The binder, an antibody Fv, covered a mostly helical surface of a bacterial HopJ type III effector protein, where hydrophobic side chains lay among polar and charged ones. Structures and binding outcomes alike were computational predictions, unconfirmed by measurement.

Target sequence: MTAETKDLTAFLTHINRALTEVEFEQTMAVIEHNYDYTPTAFKNGDTENEAGTNAGSCKIFAFAQLNNLSESTTLALFGKYYREDVLGNPEGDDHANIRNFIEYGWNGIKFDGQALTAKA

Starting binder: VH: EVQLVQSGAEVKKPGASVKVSCKASGYTFTFYEMHWVRQAPGQGLEWIGGIRPKSGITYYRRKFQGRVTMTADTSTSTVYMELSSLRSEDTAVYYCARISSVGLLPGDFFDYWGQGTLVTVSS VL: DVQVTQSPSSLSASVGDRVTITCRSSQSVLELNQPYEASWYLHKPGKAPQLLIYDTSNRASGVPDRFSGSGSGTDFTLTISSLQPEDFATYYCLQELQYPYTFGQGTKVEIK

Modelled complex:
């Protein structure tokens, strides 16, 4: 499958083959094509995310929960923000939501409502 | 260059406790889970549980729940497994093992193992 | 819990033989949008287990190419295409997609 596909099933099949080929912009495009987004507050380990903040993280975690994705696959959806910025800088303080998800996993995620609704 | 170095062999009596250490080097300690696997004489490999080193979140196989405690010390990059109320059937070689990369490969697997620690439980 | 059954429990073979070990899980774990993968380990007495195959078919670094893995769904296979004297060991498959992680019971391969 190409990196440009927005079809949900094709995207999920693609990422299962090649986690390191996933890019953040592709993830955003797939989510926006398949879901309606409602800014929603959520907790991620030690972080508190108000509705309307950290939209990329909000969308990725909601998308990953709806599709029952593993923690590993969910981290891969952040693309180079995870692979390069976080993994390449272990002592950094950027990308708090990615760093907290590494530490707490799904046990640390709690949404106050439903951030993504599938399009008809 | 990844290395997992475990503490030495232990001899214990039934009812006692044992604490085995596993010191990690050559990678970012807090980015990988550490798990424990044992092999009793004449038996196969048995998964015991694992720990996320920084948060301290643990997962224990049900049969060990209540007898096992795993902890981590990020300042020394060391994981500990303590098994209490020892019985003769707890005689085994205990291994620590690192879970593979997160978000880089589809599956979780044990890519690096410690050398093993023999724990002997006898009267 | 997912149970994993290996077959055979033991075998005796000659140097140069093709050896096949199978691993079957008690259920498919397709409820995640990530297919179950298997990993395979070699274990010799007095040594730590050694990863041979990860994600069903990928050889770990330094593992000779006579070792190969295949499979999908609930059925997975480790093949040694031409058995060598150093391959005398017990082989384990592992399911690690969901807790508790479960090893197969092991397959002891005896040379001769």

Residues were numbered sequentially along each chain. Initially, heavy-chain CDR-H1 lay against target L87 and P90, CDR-H2 met target E71, E103 and Y104, and CDR-H3 reached target T20, S72, Y82 and their neighbors. Light-chain CDR-L1 covered target N16, N67 and S70. Each round modified the best design so far, called the reference, and was compared with it.

## Round 1: heavy-chain P106F

Phenylalanine replaced a CDR-H3 proline that grazed target N16 and L19. Carrying P106F, the binder was predicted to bind worse than the reference, and the change was dropped. No reliable pose emerged, though the proline may have helped shape the loop.

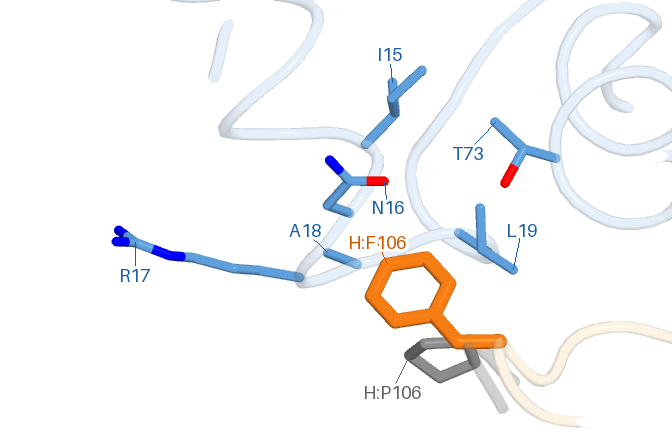
Heavy-chain P106F near target N16, L19 and T73, with the old side chain gray, the new one orange and target residues blue. Dashes in these pictures mark polar contacts in a single prediction; the description keeps to bonds found in a majority of the models.

## Round 2: heavy-chain F109Y

This change added a hydroxyl to a CDR-H3 phenylalanine with no consistent target contact. Under F109Y, predicted binding was worse, and the reference stood. The complex could not be modelled with confidence, so contacts offered no explanation.

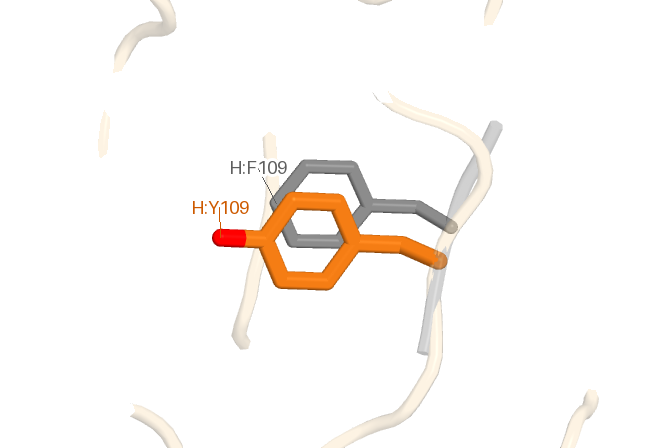
Heavy-chain F109Y, with no target residue close enough to draw.

## Round 3: light-chain N33D

Aspartate replaced a CDR-L1 asparagine that hydrogen-bonded to the backbone of target N67. In the predictions, N33D appeared to compromise binding, and it was discarded. The pose was uncertain, but aspartate's side chain cannot donate a hydrogen bond, which may have mattered here.

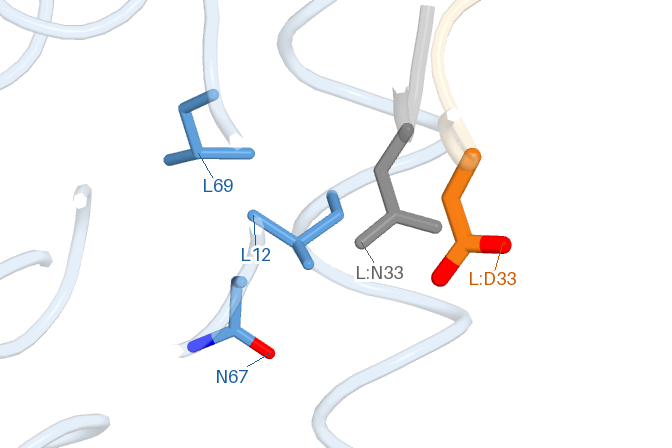
Light-chain N33D near target L12, N67 and L69.

## Round 4: light-chain P35N

A CDR-L1 proline resting against target N16 became asparagine. The effect was to raise predicted affinity, and P35N entered the reference. The asparagine only brushed target N16 and T73, so the benefit may have come from a freer backbone or a better match to these polar neighbors.

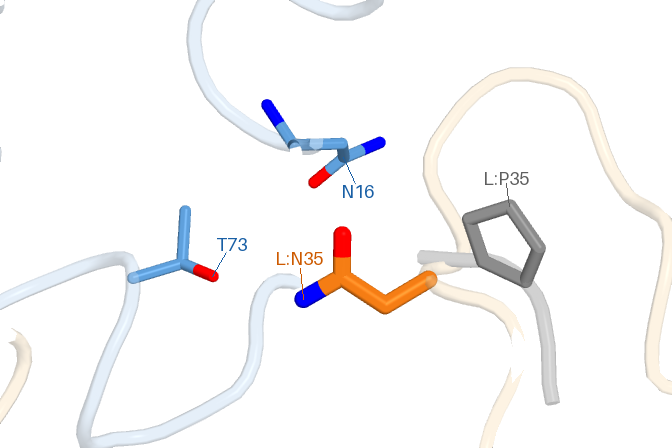
Light-chain P35N near target N16 and T73.

## Round 5: heavy-chain G103S

Serine replaced a CDR-H3 glycine in faint contact with target L19, S72, A76 and Y82. When G103S was introduced, predicted affinity rose, and the change was kept. The serine made no persistent contact itself. Heavy-chain L104 gained packing against target T20, while heavy-chain V102 lost its backbone hydrogen bond to target Y82, suggesting that the loop had settled differently.

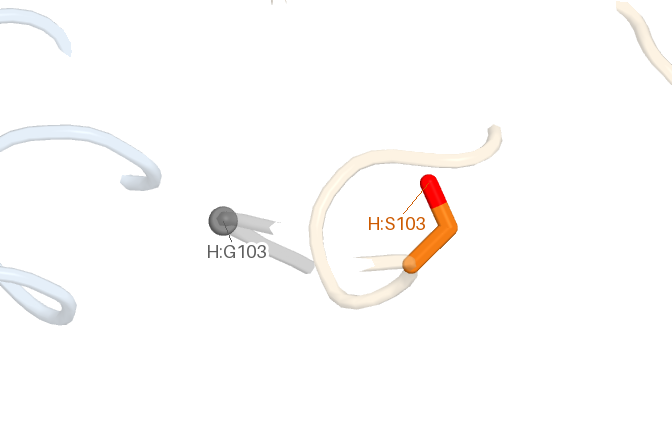
Heavy-chain G103S, with the old binder overlaid on the new pose and no target residue close enough to draw.

## Round 6: heavy-chain E33R and light-chain E31L

Heavy-chain E33, in CDR-H1, sat near the similarly charged target E71, while light-chain E31, in CDR-L1, lay against target N68. Carrying E33R and E31L, the binder was predicted to bind better and became the reference. The arginine only grazed target E71, and the leucine kept the contact with target N68. Relief of charge repulsion was a plausible reason, but the two contributions could not be separated.

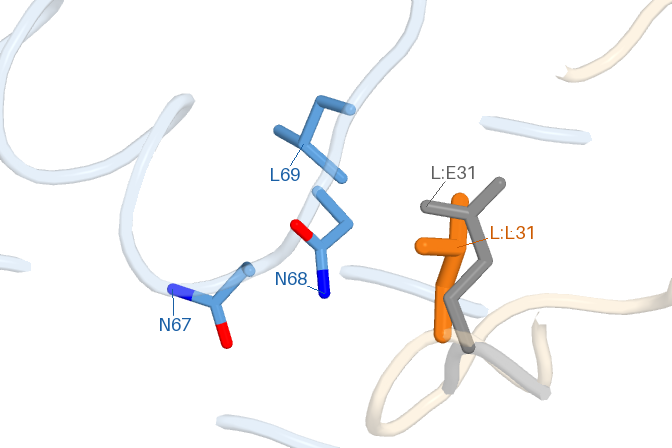
Light-chain E31L near target N67, N68 and L69.

## Round 7: light-chain L32G

This change removed a CDR-L1 side chain that skimmed target L12 and N67. Under L32G, computed binding was better, and the change was carried forward. The glycine formed a backbone-to-backbone hydrogen bond with target N68, and light-chain L31 and N33 gained packing against target S70 and L69, respectively. Shedding bulk probably let the two loops fit more closely.

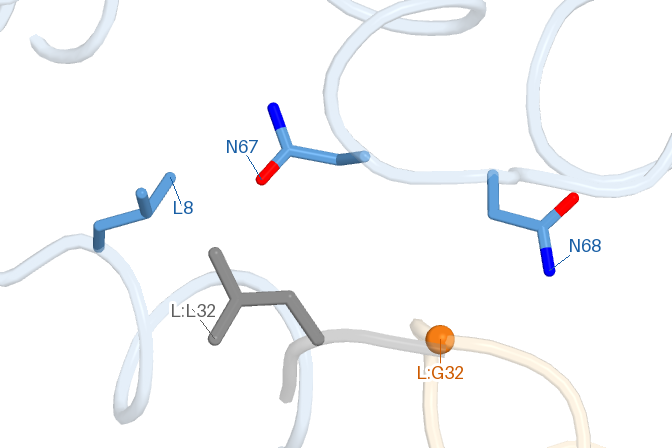
Light-chain L32G near target L8, N67 and N68.

## Round 8: heavy-chain G107A

Alanine replaced a CDR-H3 glycine that just reached target S72. G107A appeared to compromise predicted binding severely and was dropped. The alanine had no stable target contact, and packing against target L69 passed from light-chain N33 to light-chain L31. That shift hardly explained the loss; the loop may have needed a backbone conformation that favors glycine.

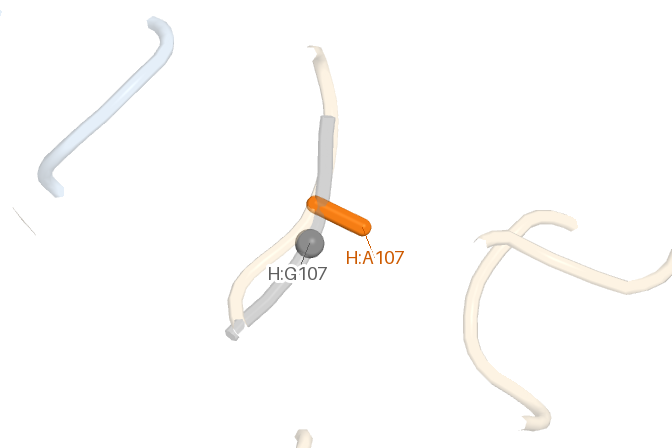
Heavy-chain G107A, with no target residue within drawing range.

## Round 9: heavy-chain T30I

A CDR-H1 threonine in marginal contact with target E103 became isoleucine. The change left predicted affinity about the same, and the reference stood. The isoleucine brushed target P90 and E103. Heavy-chain F31 gained contact with target V86, and heavy-chain S55 gained a hydrogen bond to the target E103 backbone. However, S55 lost packing against target E103 and Y104, as did heavy-chain R52 against target Y104, so gains and losses may have cancelled.

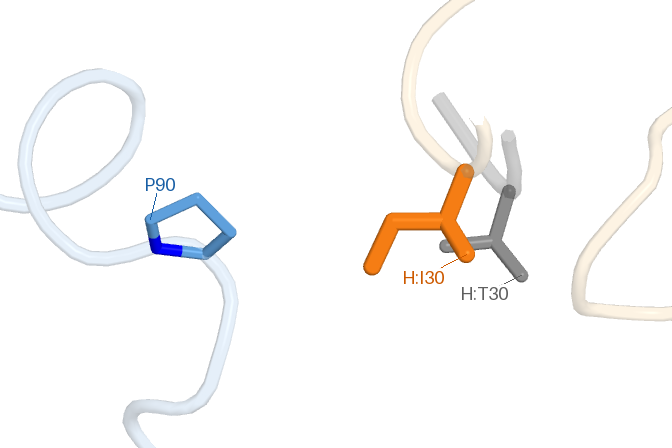
Heavy-chain T30I near target P90.

## Round 10: heavy-chain R52H and V102L

Heavy-chain R52, in CDR-H2, formed a salt bridge with target E71, hydrogen-bonded to the target I102 backbone and lay against target E103 and Y104. Heavy-chain V102, in CDR-H3, contacted target L87 and I102. When R52H and V102L were introduced, predicted affinity fell sharply, and neither was kept. No dependable pose was obtained. Histidine, shorter and mostly neutral, probably could not reproduce arginine's interactions, though either change could have caused the loss.

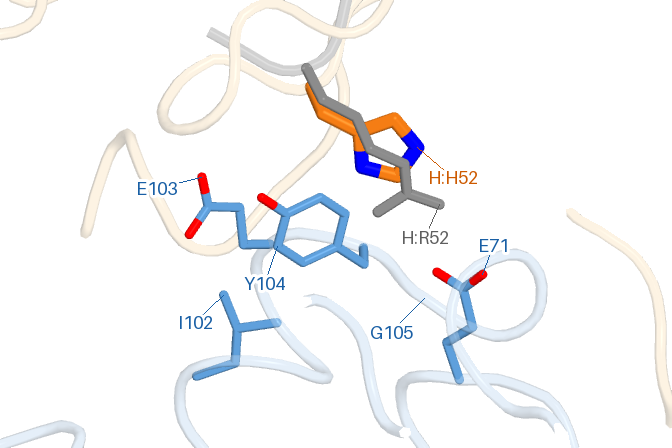
Heavy-chain R52H near target E71, I102, E103 and Y104.

## Round 11: heavy-chain P106T

Threonine replaced the CDR-H3 proline that lightly touched target N16 and L19. Carrying P106T, the binder was predicted to bind far worse than the reference and was set aside. Its placement was uncertain. Losses with both an aromatic and a small polar replacement suggested that proline's backbone constraint mattered.

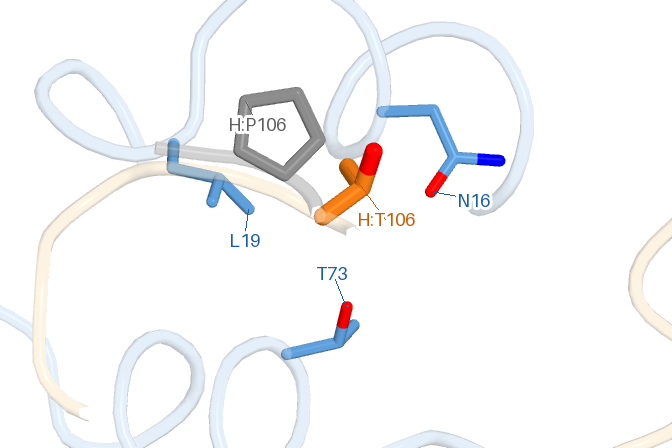
Heavy-chain P106T near target N16, L19 and T73.

## Round 12: heavy-chain V102L and light-chain L31E

Heavy-chain V102 sat against target L87 and I102, and light-chain L31 against target S70. Under V102L and L31E, modelled binding was far worse, and both were discarded. The new leucine contacted target Y82 and I102, leaving target L87. The glutamate lay against target L69 and S70 and hydrogen-bonded to target T73 and to the backbone and side chain of target S70. Light-chain Q34 gained packing against target N16, while light-chain N33 lost it against target L69.

The added hydrogen bonds may not have repaid the cost of partly burying a charge, or leucine may have fitted less well than valine. Neither change was tested alone.

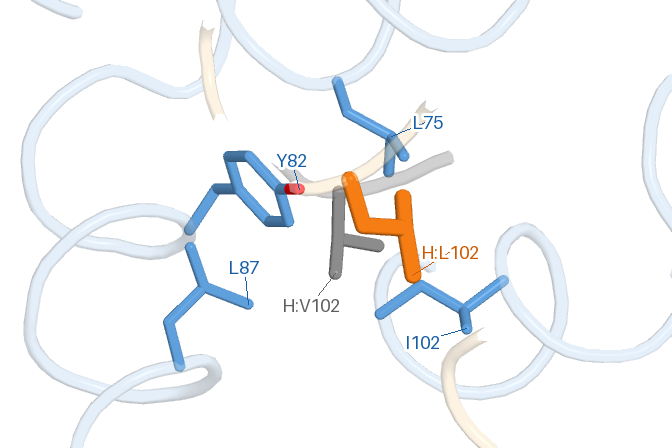
Heavy-chain V102L near target L75, Y82, L87 and I102.

## Round 13: light-chain G32S

Serine replaced the CDR-L1 glycine whose backbone bonded to that of target N68. In the predictions, G32S appeared roughly neutral, and glycine was retained. The serine only skimmed target N67, N68 and L69. Since it did about as well without the hydrogen bond, small size probably mattered more than that bond.

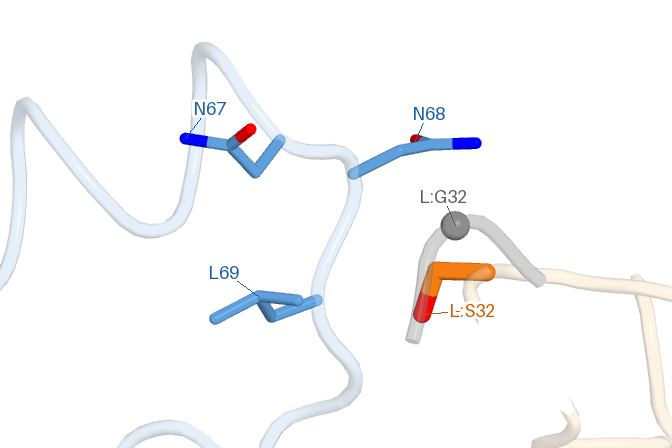
Light-chain G32S near target N67, N68 and L69.

## Round 14: light-chain N33D

Aspartate again replaced this CDR-L1 asparagine, which now hydrogen-bonded to target N16 and T73 and rested against target L69. The change lowered predicted affinity and was dropped. The aspartate held no consistent contact. Heavy-chain S55 gained a hydrogen bond to the target E103 backbone, and the heavy-chain S101 backbone bonded to target S72, while heavy-chain V102 lost contact with target I102. Together with round 3, this suggested that the site preferred a neutral amide to a carboxylate.

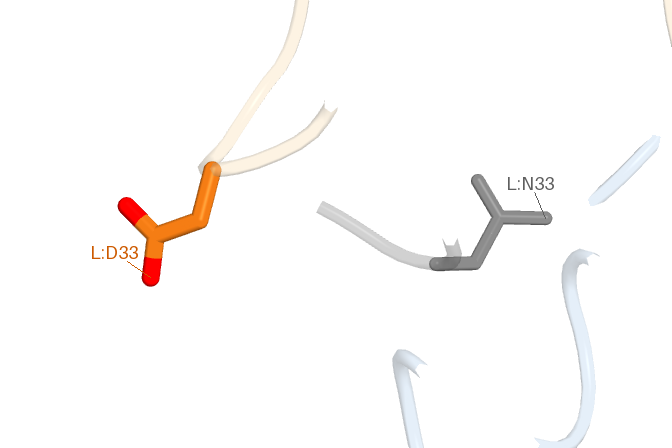
Light-chain N33D, with the old binder overlaid on the new pose and no target residue close enough to draw.

## Overall result

The best design was the reference established in round 7, which was predicted to bind far better than the start and had a confidently modelled interface. It carried heavy-chain E33R and G103S and light-chain E31L, L32G and P35N.

Final binder: VH: EVQLVQSGAEVKKPGASVKVSCKASGYTFTFYRMHWVRQAPGQGLEWIGGIRPKSGITYYRRKFQGRVTMTADTSTSTVYMELSSLRSEDTAVYYCARISSVSLLPGDFFDYWGQGTLVTVSS VL: DVQVTQSPSSLSASVGDRVTITCRSSQSVLLGNQNYEASWYLHKPGKAPQLLIYDTSNRASGVPDRFSGSGSGTDFTLTISSLQPEDFATYYCLQELQYPYTFGQGTKVEIK

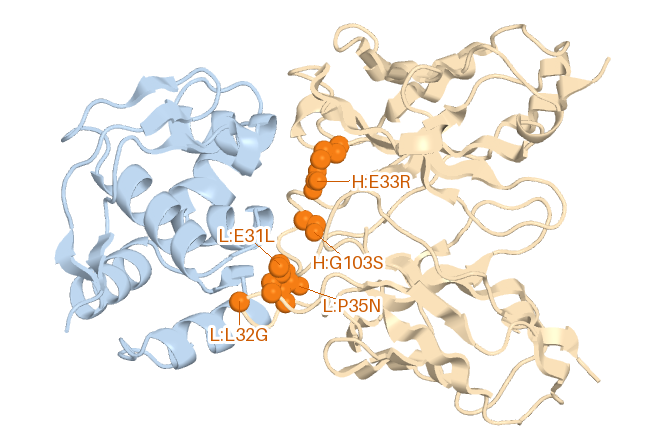
The final complex, with the target pale blue, the binder pale orange and side chains that differ from the start as orange spheres.

On the heavy chain, the predictions favored a design with hydrophobic F31, V102 and L104 around target L87, and a long, positive R52 paired with target E71. Heavy-chain K54, S55 and I57 covered target E103 and Y104, heavy-chain T28 met target P90, and heavy-chain Y59 hydrogen-bonded to target N107. These roles rested on modelled contacts, as none of these positions was varied alone. In CDR-H3, the predictions preferred serine at 103, proline at 106, glycine at 107 and phenylalanine at 109, despite little direct contact.

On the light chain, they favored a small residue at 32 and asparagines at 33 and 35, facing target N16, T73 and the N68 to S70 loop. They argued against aspartate at light-chain 33 and, on the evidence of paired changes only, against glutamate at light-chain 31 or heavy-chain 33, histidine at heavy-chain 52 and leucine at heavy-chain 102.